The binder covers a mixed surface on its target, the catalytic domain of an L,D-transpeptidase from Cyanobacteriota. It lies across loops bearing aromatic and positively charged side chains, a stretch of strand and one face of a helix.

Target sequence: MKLKIFFLATLLTLSITAPPNQVLAQSKTKGIQTQIQTLKKSEKRWILVDISKQTLTAWEGSNPVYAVKVSTGKKKTPTLIGAFNIQTKHRKARMRGADYDVQNVPYVMYYDGNYGIHGAYWHRSFGTPVSRGCVNVAPNHAKWLYDWATVGTPVIVQK

Starting binder, a 73-residue minibinder: MVSEEKKKKLKELFEKYEKAGEKERKKYEKELQELLEDEEYMDALASIDFPVMAKFFSEAEQKAYEKWKKRRR

Co-folded model of the target and the binder:
Amino acid sequence: MKLKIFFLATLLTLSITAPPNQVLAQSKTKGIQTQIQTLKKSEKRWILVDISKQTLTAWEGSNPVYAVKVSTGKKKTPTLIGAFNIQTKHRKARMRGADYDVQNVPYVMYYDGNYGIHGAYWHRSFGTPVSRGCVNVAPNHAKWLYDWATVGTPVIVQK
Amino acid sequence: MVSEEKKKKLKELFEKYEKAGEKERKKYEKELQELLEDEEYMDALASIDFPVMAKFFSEAEQKAYEKWKKRRR
Repeated sequence: MKLKIFFLATLLTLSITAPPNQVLAQSKTKGIQTQIQTLKKSEKRWILVDISKQTLTAWEGSNPVYAVKVSTGKKKTPTLIGAFNIQTKHRKARMRGADYDVQNVPYVMYYDGNYGIHGAYWHRSFGTPVSRGCVNVAPNHAKWLYDWATVGTPVIVQK
Repeated sequence: MVSEEKKKKLKELFEKYEKAGEKERKKYEKELQELLEDEEYMDALASIDFPVMAKFFSEAEQKAYEKWKKRRR
């Protein structure tokens, strides 16, 4: 009943055809939803990043225990959708790329090679996608996530 | 254990960063980077409240959260 009110408020005429690459993205999205349902039936701690909402939610099974606005990758450097696990944790890390070199990035949890969830020690736009692909979290909330999560904690990134 | 002086310094830099143009923001970013070499500044940083909590209380999420809270000991 409440979802019908949302539909009425957000119902835009959908344009018609998806390009072929969007079919592949929809298949990946269905795999992600299956893993979400599996995790909700478990007793695990897990993290859900919602790119569309610019939110990160910490879960214990089916119970949300923490939620914050985050900043994911901008259009040219999008945050990759998928199912991942925290691989390494660093209280502080240096993050380098071809055109950036940032020292002392706080509370870093890498989940996909050089991509991770981490503190951003300044904040311009939590709730707006501005990063180079990492999930930027305000520092005190990054510390909470860092202390709560372990290596192996699932990280699910969805649209 | 949190230095109030260092916490105040960080808050002042955040305010300057928020007001700054693009060039000056890089200056303040670099200054923040350098301060965080000091573990007392790291602790001070983590003590600052950034009020960006998201609502997760859809009706279903609220119910799950309340049920979870009741089970904790």

All structures and binding outcomes here come from computation, and none is measured. Each mutant is built from, and compared with, the best design so far, called the parent. At the start, the binder's first three helices meet the target's Arg91, Lys92, Asn104, Tyr121 and Trp122. A loop and short strand then run past target Asn140 and Val68 toward a fourth binder helix.

## Mutant 1

Q: Would Y17F be expected to raise or lower binding relative to the parent?

A: Raise it, most likely. Tyr17, in the binder's first helix, both rests against the target's Trp122 and hydrogen-bonds to it. Phenylalanine gives up the bond but keeps the ring contact, suggesting that the ring is what matters. The pose also shifts, bringing binder Phe50 against target Arg124, so the gain may not be purely local. Y17F is carried forward.

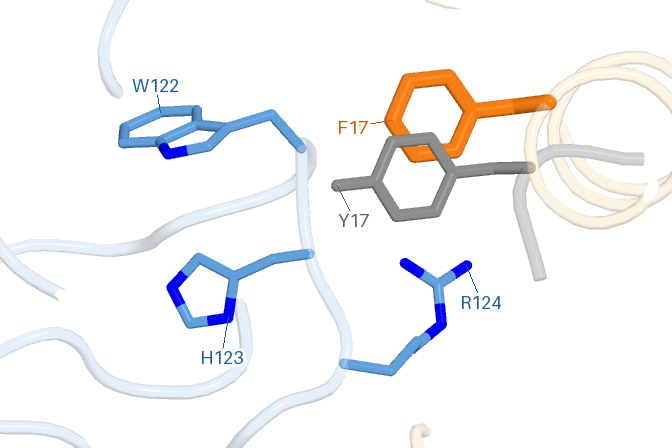
Y17F beside target Trp122, His123 and Arg124, with the old side chain gray, the new one orange and target residues blue. Dashes in these pictures mark polar contacts in a single prediction; some don't hold up in repeat predictions, and the text doesn't count them.

## Mutant 2

Q: Is the combination of E37Y, D49Y and V52L predicted to be harmful or helpful?

A: Very harmful, apparently. In the parent, Glu37 of the second helix hydrogen-bonds to target Lys92 and Asn104. In the binder's loop, Asp49 grazes target Asn140, while Val52 nestles among target Val68, Lys69, Phe126 and His141. Larger side chains may crowd these sites, but the mutant has no reliable pose in which to check.

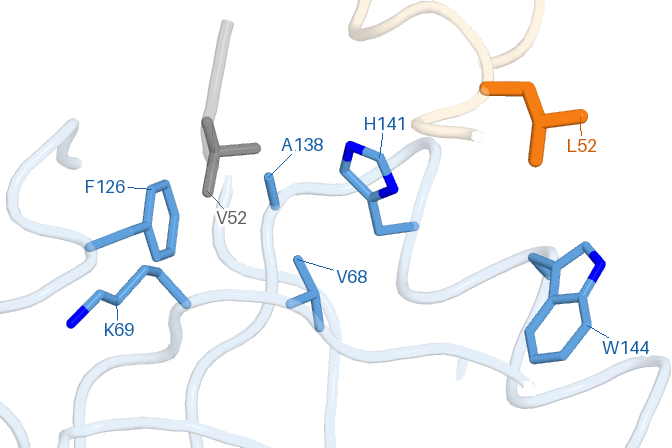
V52L, with the mutant laid onto the parent's pose, near target Val68, Lys69, Phe126 and His141.

## Mutant 3

Q: Is the E61Q mutant a predicted improvement over the parent?

A: No, it is on par. Glu61, in the binder's fourth helix, touches target Val65 and lies near the like-charged target Glu60. Glutamine keeps the contact and removes the charge, so any repulsion there seems to cost little. The parent stays.

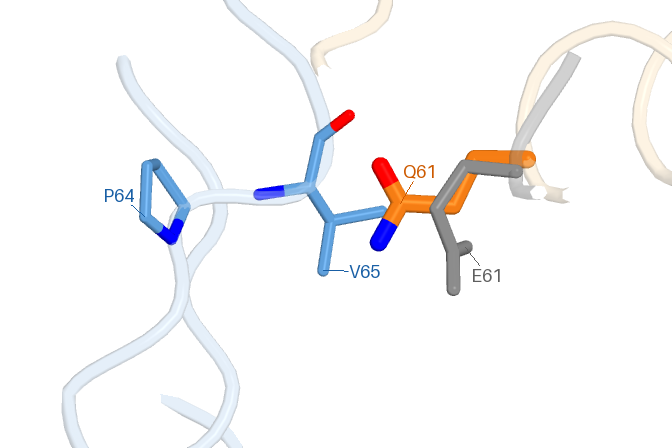
E61Q next to target Pro64 and Val65.

## Mutant 4

Q: Is this binder improved by E37M, I48V and V52I?

A: It appears not; predicted binding worsens sharply. Met37 loses the hydrogen bonds that Glu37 makes to target Lys92 and Asn104. Ile52 only brushes target His141, where valine has a snug seat. Binder position 48, in the same loop, stays marginal to target Asn140. The changes at 37 and 52 are the likelier causes, though neither is tested alone.

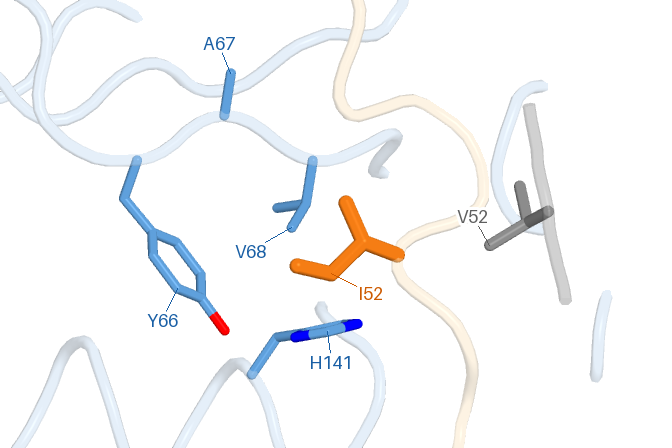
V52I, with the parent laid onto the new pose, near target Tyr66, Ala67, Val68 and His141.

## Mutant 5

Q: Can I introduce L32F and M42K without worrying about losing binding?

A: No, binding is expected to drop steeply. The binder's Leu32, in the second helix, leans on target Tyr121. Its Met42, in the third, lies among target Arg91, Lys92, Pro106 and Tyr107. Lysine would put a positive charge beside two others, a plausible penalty, but no dependable pose emerges to confirm it.

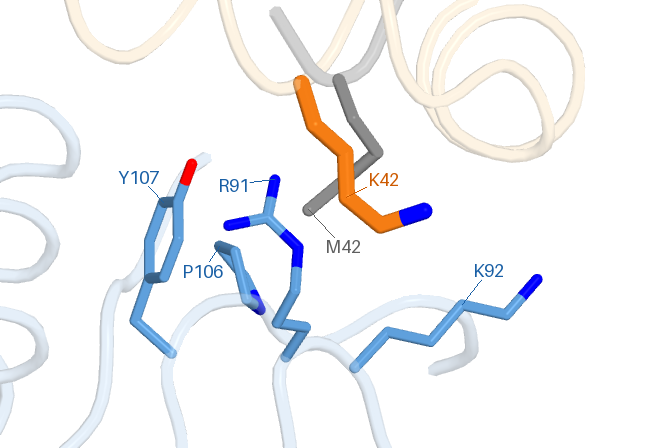
M42K among target Arg91, Lys92, Pro106 and Tyr107.

## Mutant 6

Q: Assume L36H is introduced. Is binding predicted to drop?

A: Yes, it is predicted to drop. Leu36, in the binder's second helix, fits against target Asn104 and Tyr121, and its backbone bonds to target Lys92. Histidine keeps the bond and the Tyr121 contact but leaves Asn104. The pose shifts, and binder Met53 loses target Lys69. A flat, polar ring probably fills this spot less well than leucine.

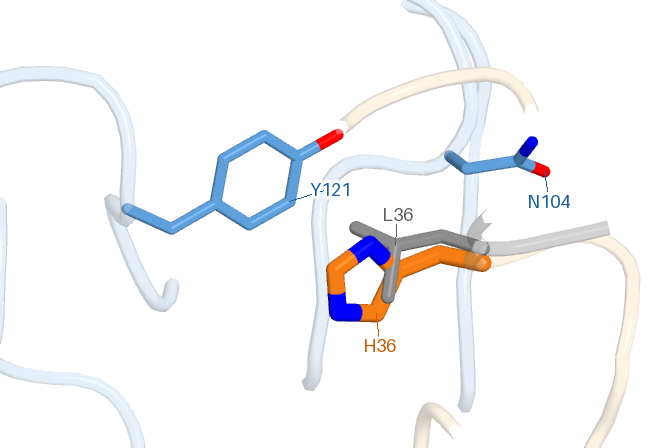
L36H beside target Asn104 and Tyr121.

## Mutant 7

Q: Would M42V, F56Y and R72D together be expected to raise or lower binding?

A: Lower it, most likely. The shorter Val42 no longer reaches target Pro106. On the binder's strand, Phe56 lies against target Tyr66 and Trp144, whereas Tyr56 meets target Lys53 instead. Asp72, near the binder's end, loses arginine's faint contact with target Lys143 and Asp147. Lost nonpolar contact at 42 and 56 could explain the decline.

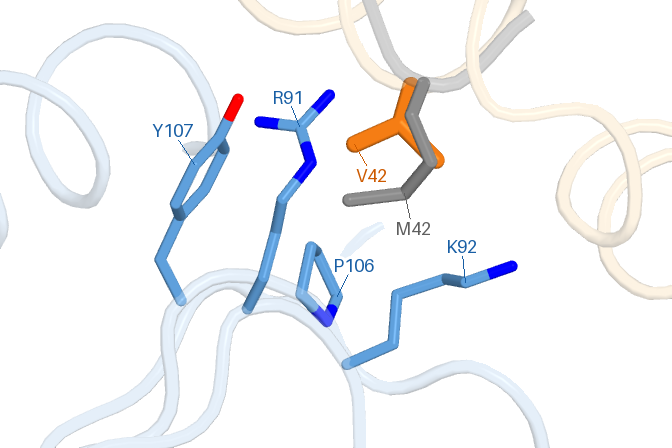
M42V with target Arg91, Lys92, Pro106 and Tyr107.

## Mutant 8

Q: Are L32F, L45D and F57A predicted to be harmful or helpful as a set?

A: Strongly harmful, apparently. Phe32 still touches target Tyr121. Asp45, in the third helix, puts a charge where leucine spans target Pro106 and Pro139, and keeps only Pro139. Just past the binder's strand, Phe57 covers target Pro64 through Ala67 and pairs backbones with target Val65; alanine loses all of this. Stripping two greasy anchors probably accounts for much of the damage.

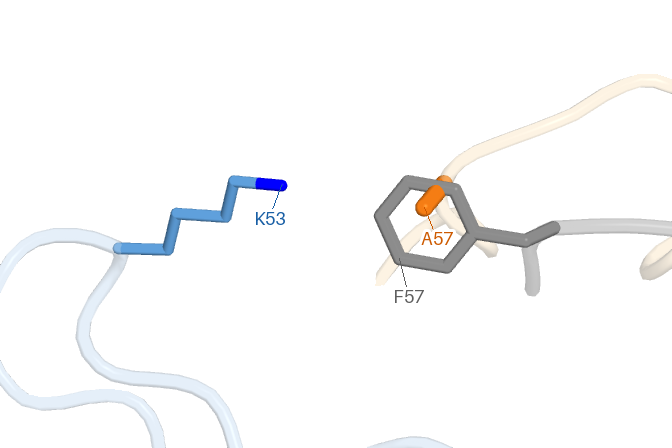
F57A, with the parent laid onto the new pose, near target Lys53.

## Mutant 9

Q: Is the mutant with M53P and E61Q an improvement over the parent?

A: Yes, a predicted improvement. Pro53 preserves methionine's contact and backbone hydrogen bond with target Lys69. Gln61 stays on target Val65 and adds a bond to the backbone of target Pro64. Since E61Q alone is neutral on this same parent, the gain points to proline, alone or in partnership. It may stiffen the binder's loop in a suitable shape. Both substitutions are carried forward.

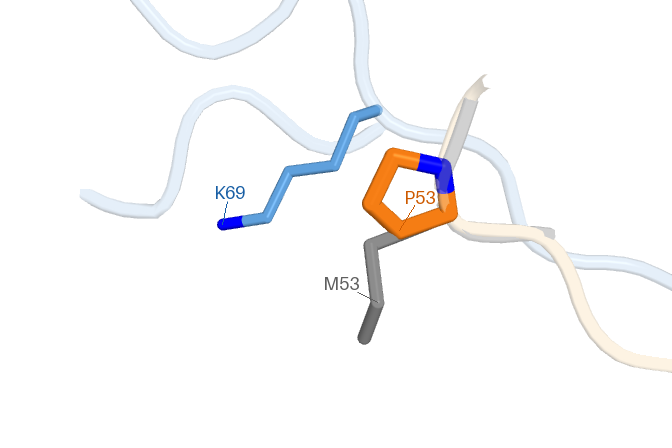
M53P against target Lys69.

## Mutant 10

Q: Is this binder improved by S3N, E18D and L32I?

A: It appears so; predicted binding rises. Binder position 3, near the chain's start, stays clear of the target. Asp18, in the first helix, retains glutamate's salt bridge to target Arg124, and Ile32 retains leucine's contact with target Tyr121. Binder Ile48 and Gln61 even lose hydrogen bonds, so the contacts do not explain the gain. All three substitutions join the parent, with none singled out.

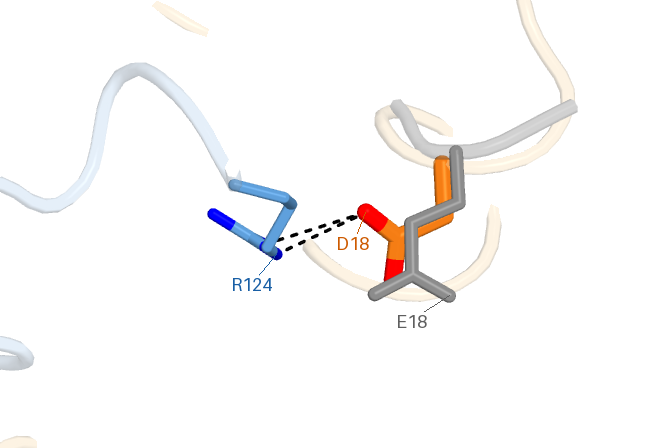
E18D facing target Arg124.

## Mutant 11

Q: Can I introduce A64S without worrying about losing binding?

A: Yes, binding is expected to hold steady. Position 64 in the binder's fourth helix makes no lasting contact with the target as alanine or serine, so the added hydroxyl seems to matter little. The parent keeps alanine.

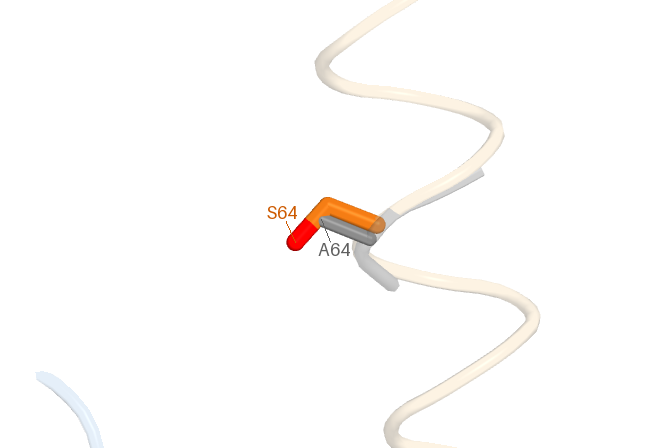
A64S, with no target residue close enough to be drawn.

## Mutant 12

Q: Assume F17I, F50W and F57M are introduced. Is binding predicted to drop?

A: Yes, a drop is predicted. Ile17 loses phenylalanine's hold on target Trp122 and Arg124. In the binder's loop, Phe50 sits against target Arg124, Ala138, Pro139 and Asn140; the larger tryptophan trades Arg124 and Asn140 for Tyr121 and Phe126. Met57 keeps only Pro64 of the target stretch that Phe57 covers. Phenylalanine's shape may suit all three sites, but their shares cannot be separated.

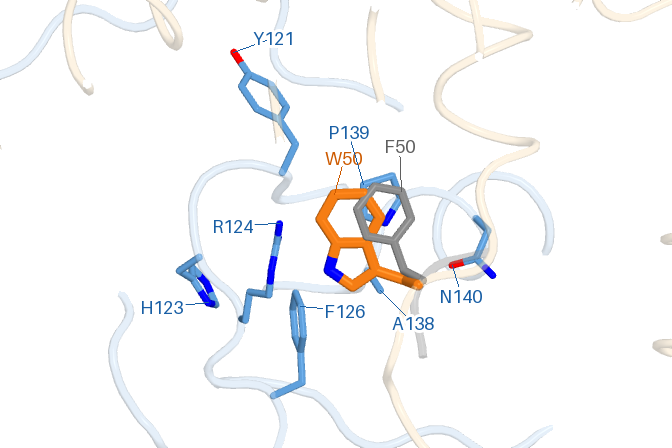
F50W among target Tyr121, Arg124, Phe126, Ala138, Pro139 and Asn140.

## Mutant 13

Q: Would F17L, L36Q and F50M be expected to raise or lower binding?

A: Most likely lower it, and by a lot. Leu17 only skims target Tyr121 and Trp122. The polar Gln36 keeps target Asn104 but loses Tyr121. Met50 holds target Ala138 and Pro139 while letting go of Arg124 and Asn140. Flexible side chains seem to be poor stand-ins for the broad rings at binder positions 17 and 50.

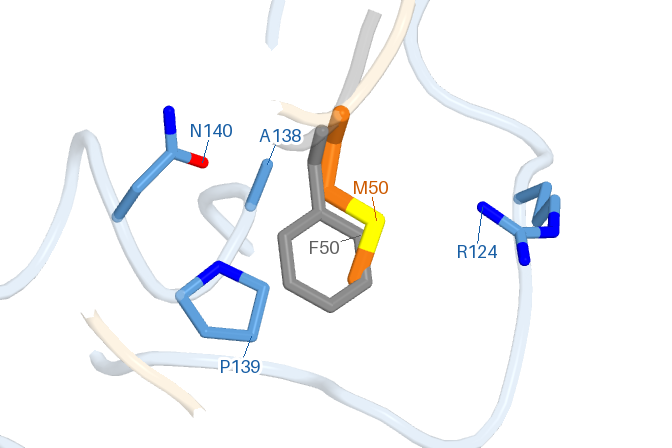
F50M near target Arg124, Ala138, Pro139 and Asn140.

## Mutant 14

Q: Is the combination of M42D, K55P and F56I predicted to be harmful or helpful?

A: Very harmful, apparently. Asp42 gains a salt bridge to target Lys92 but gives up methionine's contacts with target Pro106 and Tyr107. On the binder's strand, Pro55 loses the backbone bond to target Ala67, plausibly because proline has no amide hydrogen to donate. Ile56 leaves target Tyr66 and Trp144. The new charge pair does not appear to repay these losses.

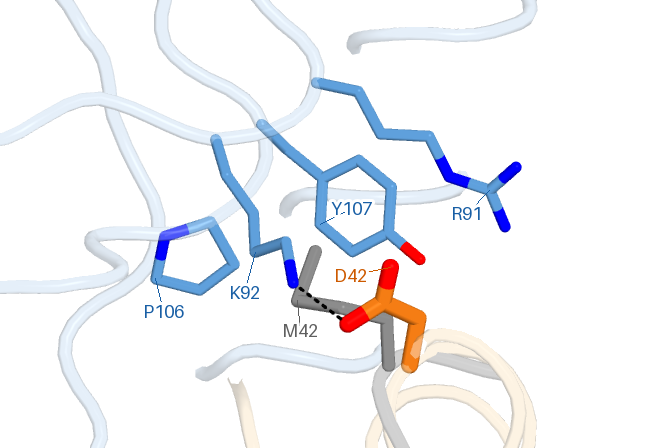
M42D with target Arg91, Lys92, Pro106 and Tyr107.

## Mutant 15

Q: Is the mutant with L36P, E37S and E39D an improvement over the parent?

A: No, it is predicted to be a long step backward. Pro36 loses all of leucine's contacts with target Lys92, Asn104 and Tyr121, and may distort the binder's second helix. Ser37 preserves glutamate's hydrogen bonds. In the third helix, Glu39 bridges to both target Arg91 and Lys92, while the shorter aspartate reaches only Arg91. Proline is the leading suspect, though it is not isolated.

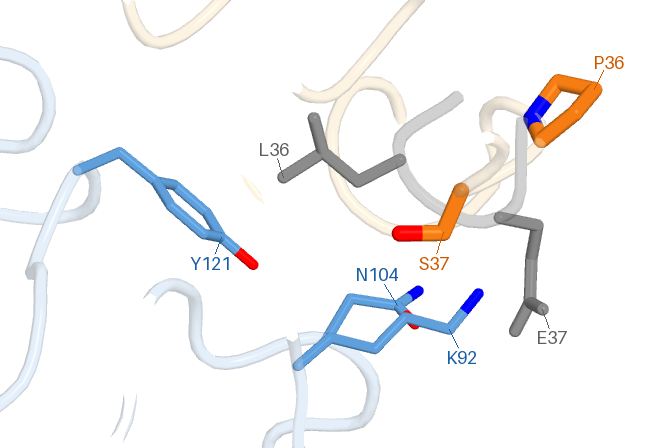
E37S and L36P near target Lys92, Asn104 and Tyr121.

## Mutant 16

Q: Is this binder improved by F17E, Q33W and L36Y?

A: It appears not; predicted binding falls heavily. Glu17 forms a salt bridge to target Arg124 but abandons Trp122. In the binder's second helix, Gln33 touches target Tyr121 and bonds to the backbone of target Gln103; tryptophan loses both and picks up target Val102. Tyr36 keeps leucine's partners, so the visible losses lie at 17 and 33, although its bulk could also hurt.

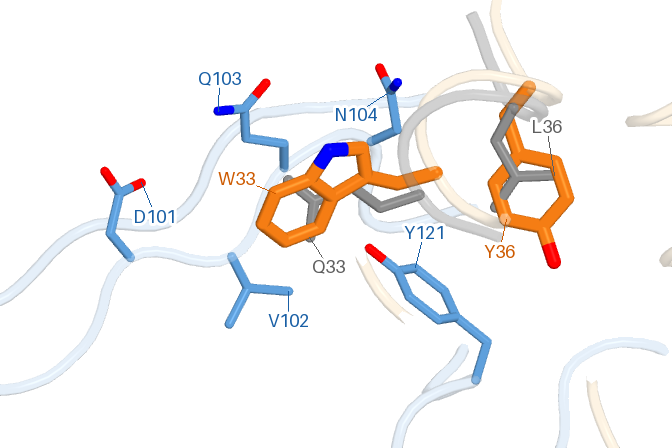
Q33W and L36Y beside target Val102, Gln103, Asn104 and Tyr121.

## Mutant 17

Q: Can I introduce F50E, K55D and F57M without worrying about losing binding?

A: No, binding is expected to drop. Glu50 gains a salt bridge to target Arg124 but loses the ring's contact with target Pro139. Asp55 gives up the backbone pairing with target Ala67, and Met57 gives up that with target Val65, touching only target Tyr66. The binder's strand seems to slip from its place, which may outweigh the added salt bridge.

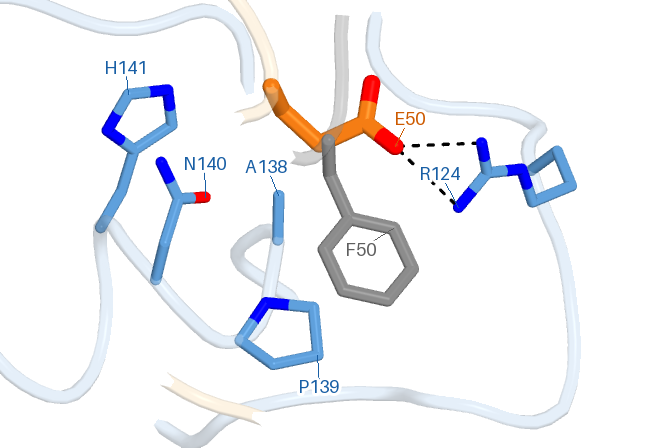
F50E near target Arg124, Ala138, Pro139, Asn140 and His141.

## Mutant 18

Q: Assume L36R is introduced. Is binding predicted to drop?

A: Yes, it is predicted to drop sharply. Arginine still touches target Asn104 and Tyr121, and adds hydrogen bonds to Tyr121 and the backbone of target Gln103 and Asn104. Yet target Lys92 loses its links to binder positions 36, 37 and 42. A long, positive side chain may push this lysine away. As with histidine, a polar replacement seems to fit worse than compact leucine.

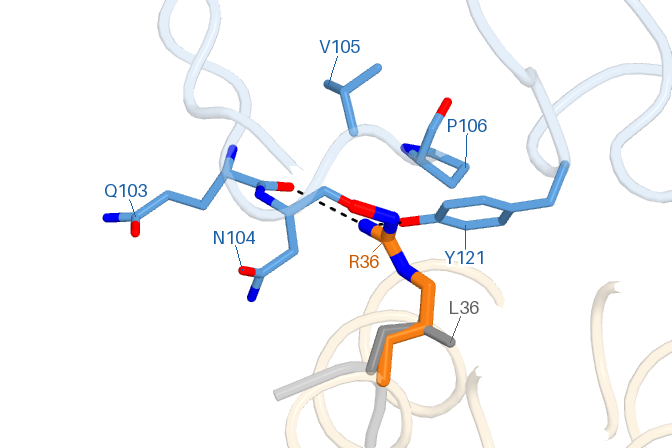
L36R among target Gln103, Asn104, Val105, Pro106 and Tyr121.

## Mutant 19

Q: Would M42F, D43L and Y65F be expected to raise or lower binding?

A: Lower it greatly, most likely. Phe42 touches target Arg91, Lys92 and Pro106 but loses Tyr107. Its neighbor Leu43 cannot make aspartate's salt bridge to target Arg91. In the binder's fourth helix, Phe65 leaves tyrosine's place against target Trp144. The pose shifts and binder Gln33 loses target Gln103, so the harm may be spread widely.

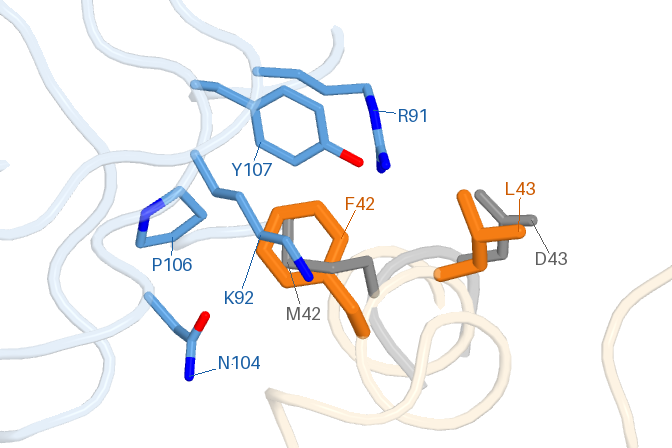
M42F and D43L with target Arg91, Lys92, Asn104, Pro106 and Tyr107.

## The overall best

Mutant 10 is the best design, carrying S3N, Y17F, E18D, L32I, M53P and E61Q. It is predicted to bind far better than the starting binder, with a confidently modelled interface.

Final sequence: MVNEEKKKKLKELFEKFDKAGEKERKKYEKEIQELLEDEEYMDALASIDFPVPAKFFSEAQQKAYEKWKKRRR

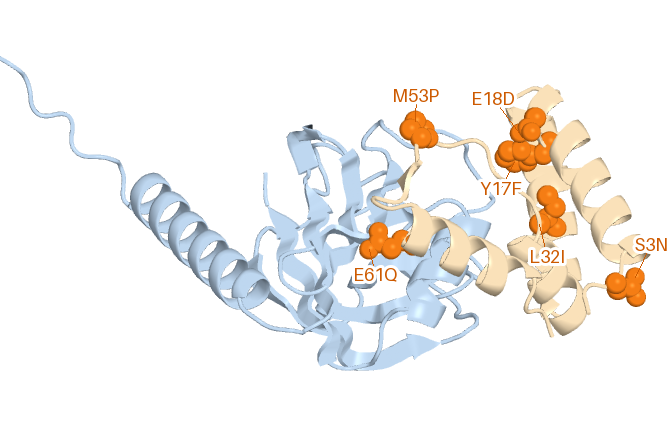
The final complex, with the target pale blue, the binder pale orange and side chains that differ from the start as orange spheres.

## What this target wants

The predictions favor a nonpolar core around target Tyr121 and Trp122, with phenylalanine at binder position 17, isoleucine at 32 and leucine at 36. Leu36 has the most direct support, since histidine and arginine each lower predicted binding on their own. Nearby, the binder's Gln33 and Glu37 supply hydrogen bonds to target Gln103 and Asn104, and its acidic Asp18, Glu39 and Asp43 answer target Arg124, Lys92 and Arg91.

Further along, the predictions favor binder Met42 and Leu45 over target Pro106, Phe50 by target Pro139, and the small Val52 by target His141. Binder Pro53 leads into a strand whose backbone pairs with the target's, while Phe56 and Phe57 cover target Tyr66 and its surroundings. Support for most of these comes from combined substitutions, so their individual weights are uncertain. Binder positions 61 and 64 tolerate the mild changes tried.

The predictions disfavor proline at binder positions 36 and 55, positive charge near target Lys92, and the loss of the phenylalanine rings. Every mutant that trades a nonpolar anchor for a new salt bridge is predicted to bind worse.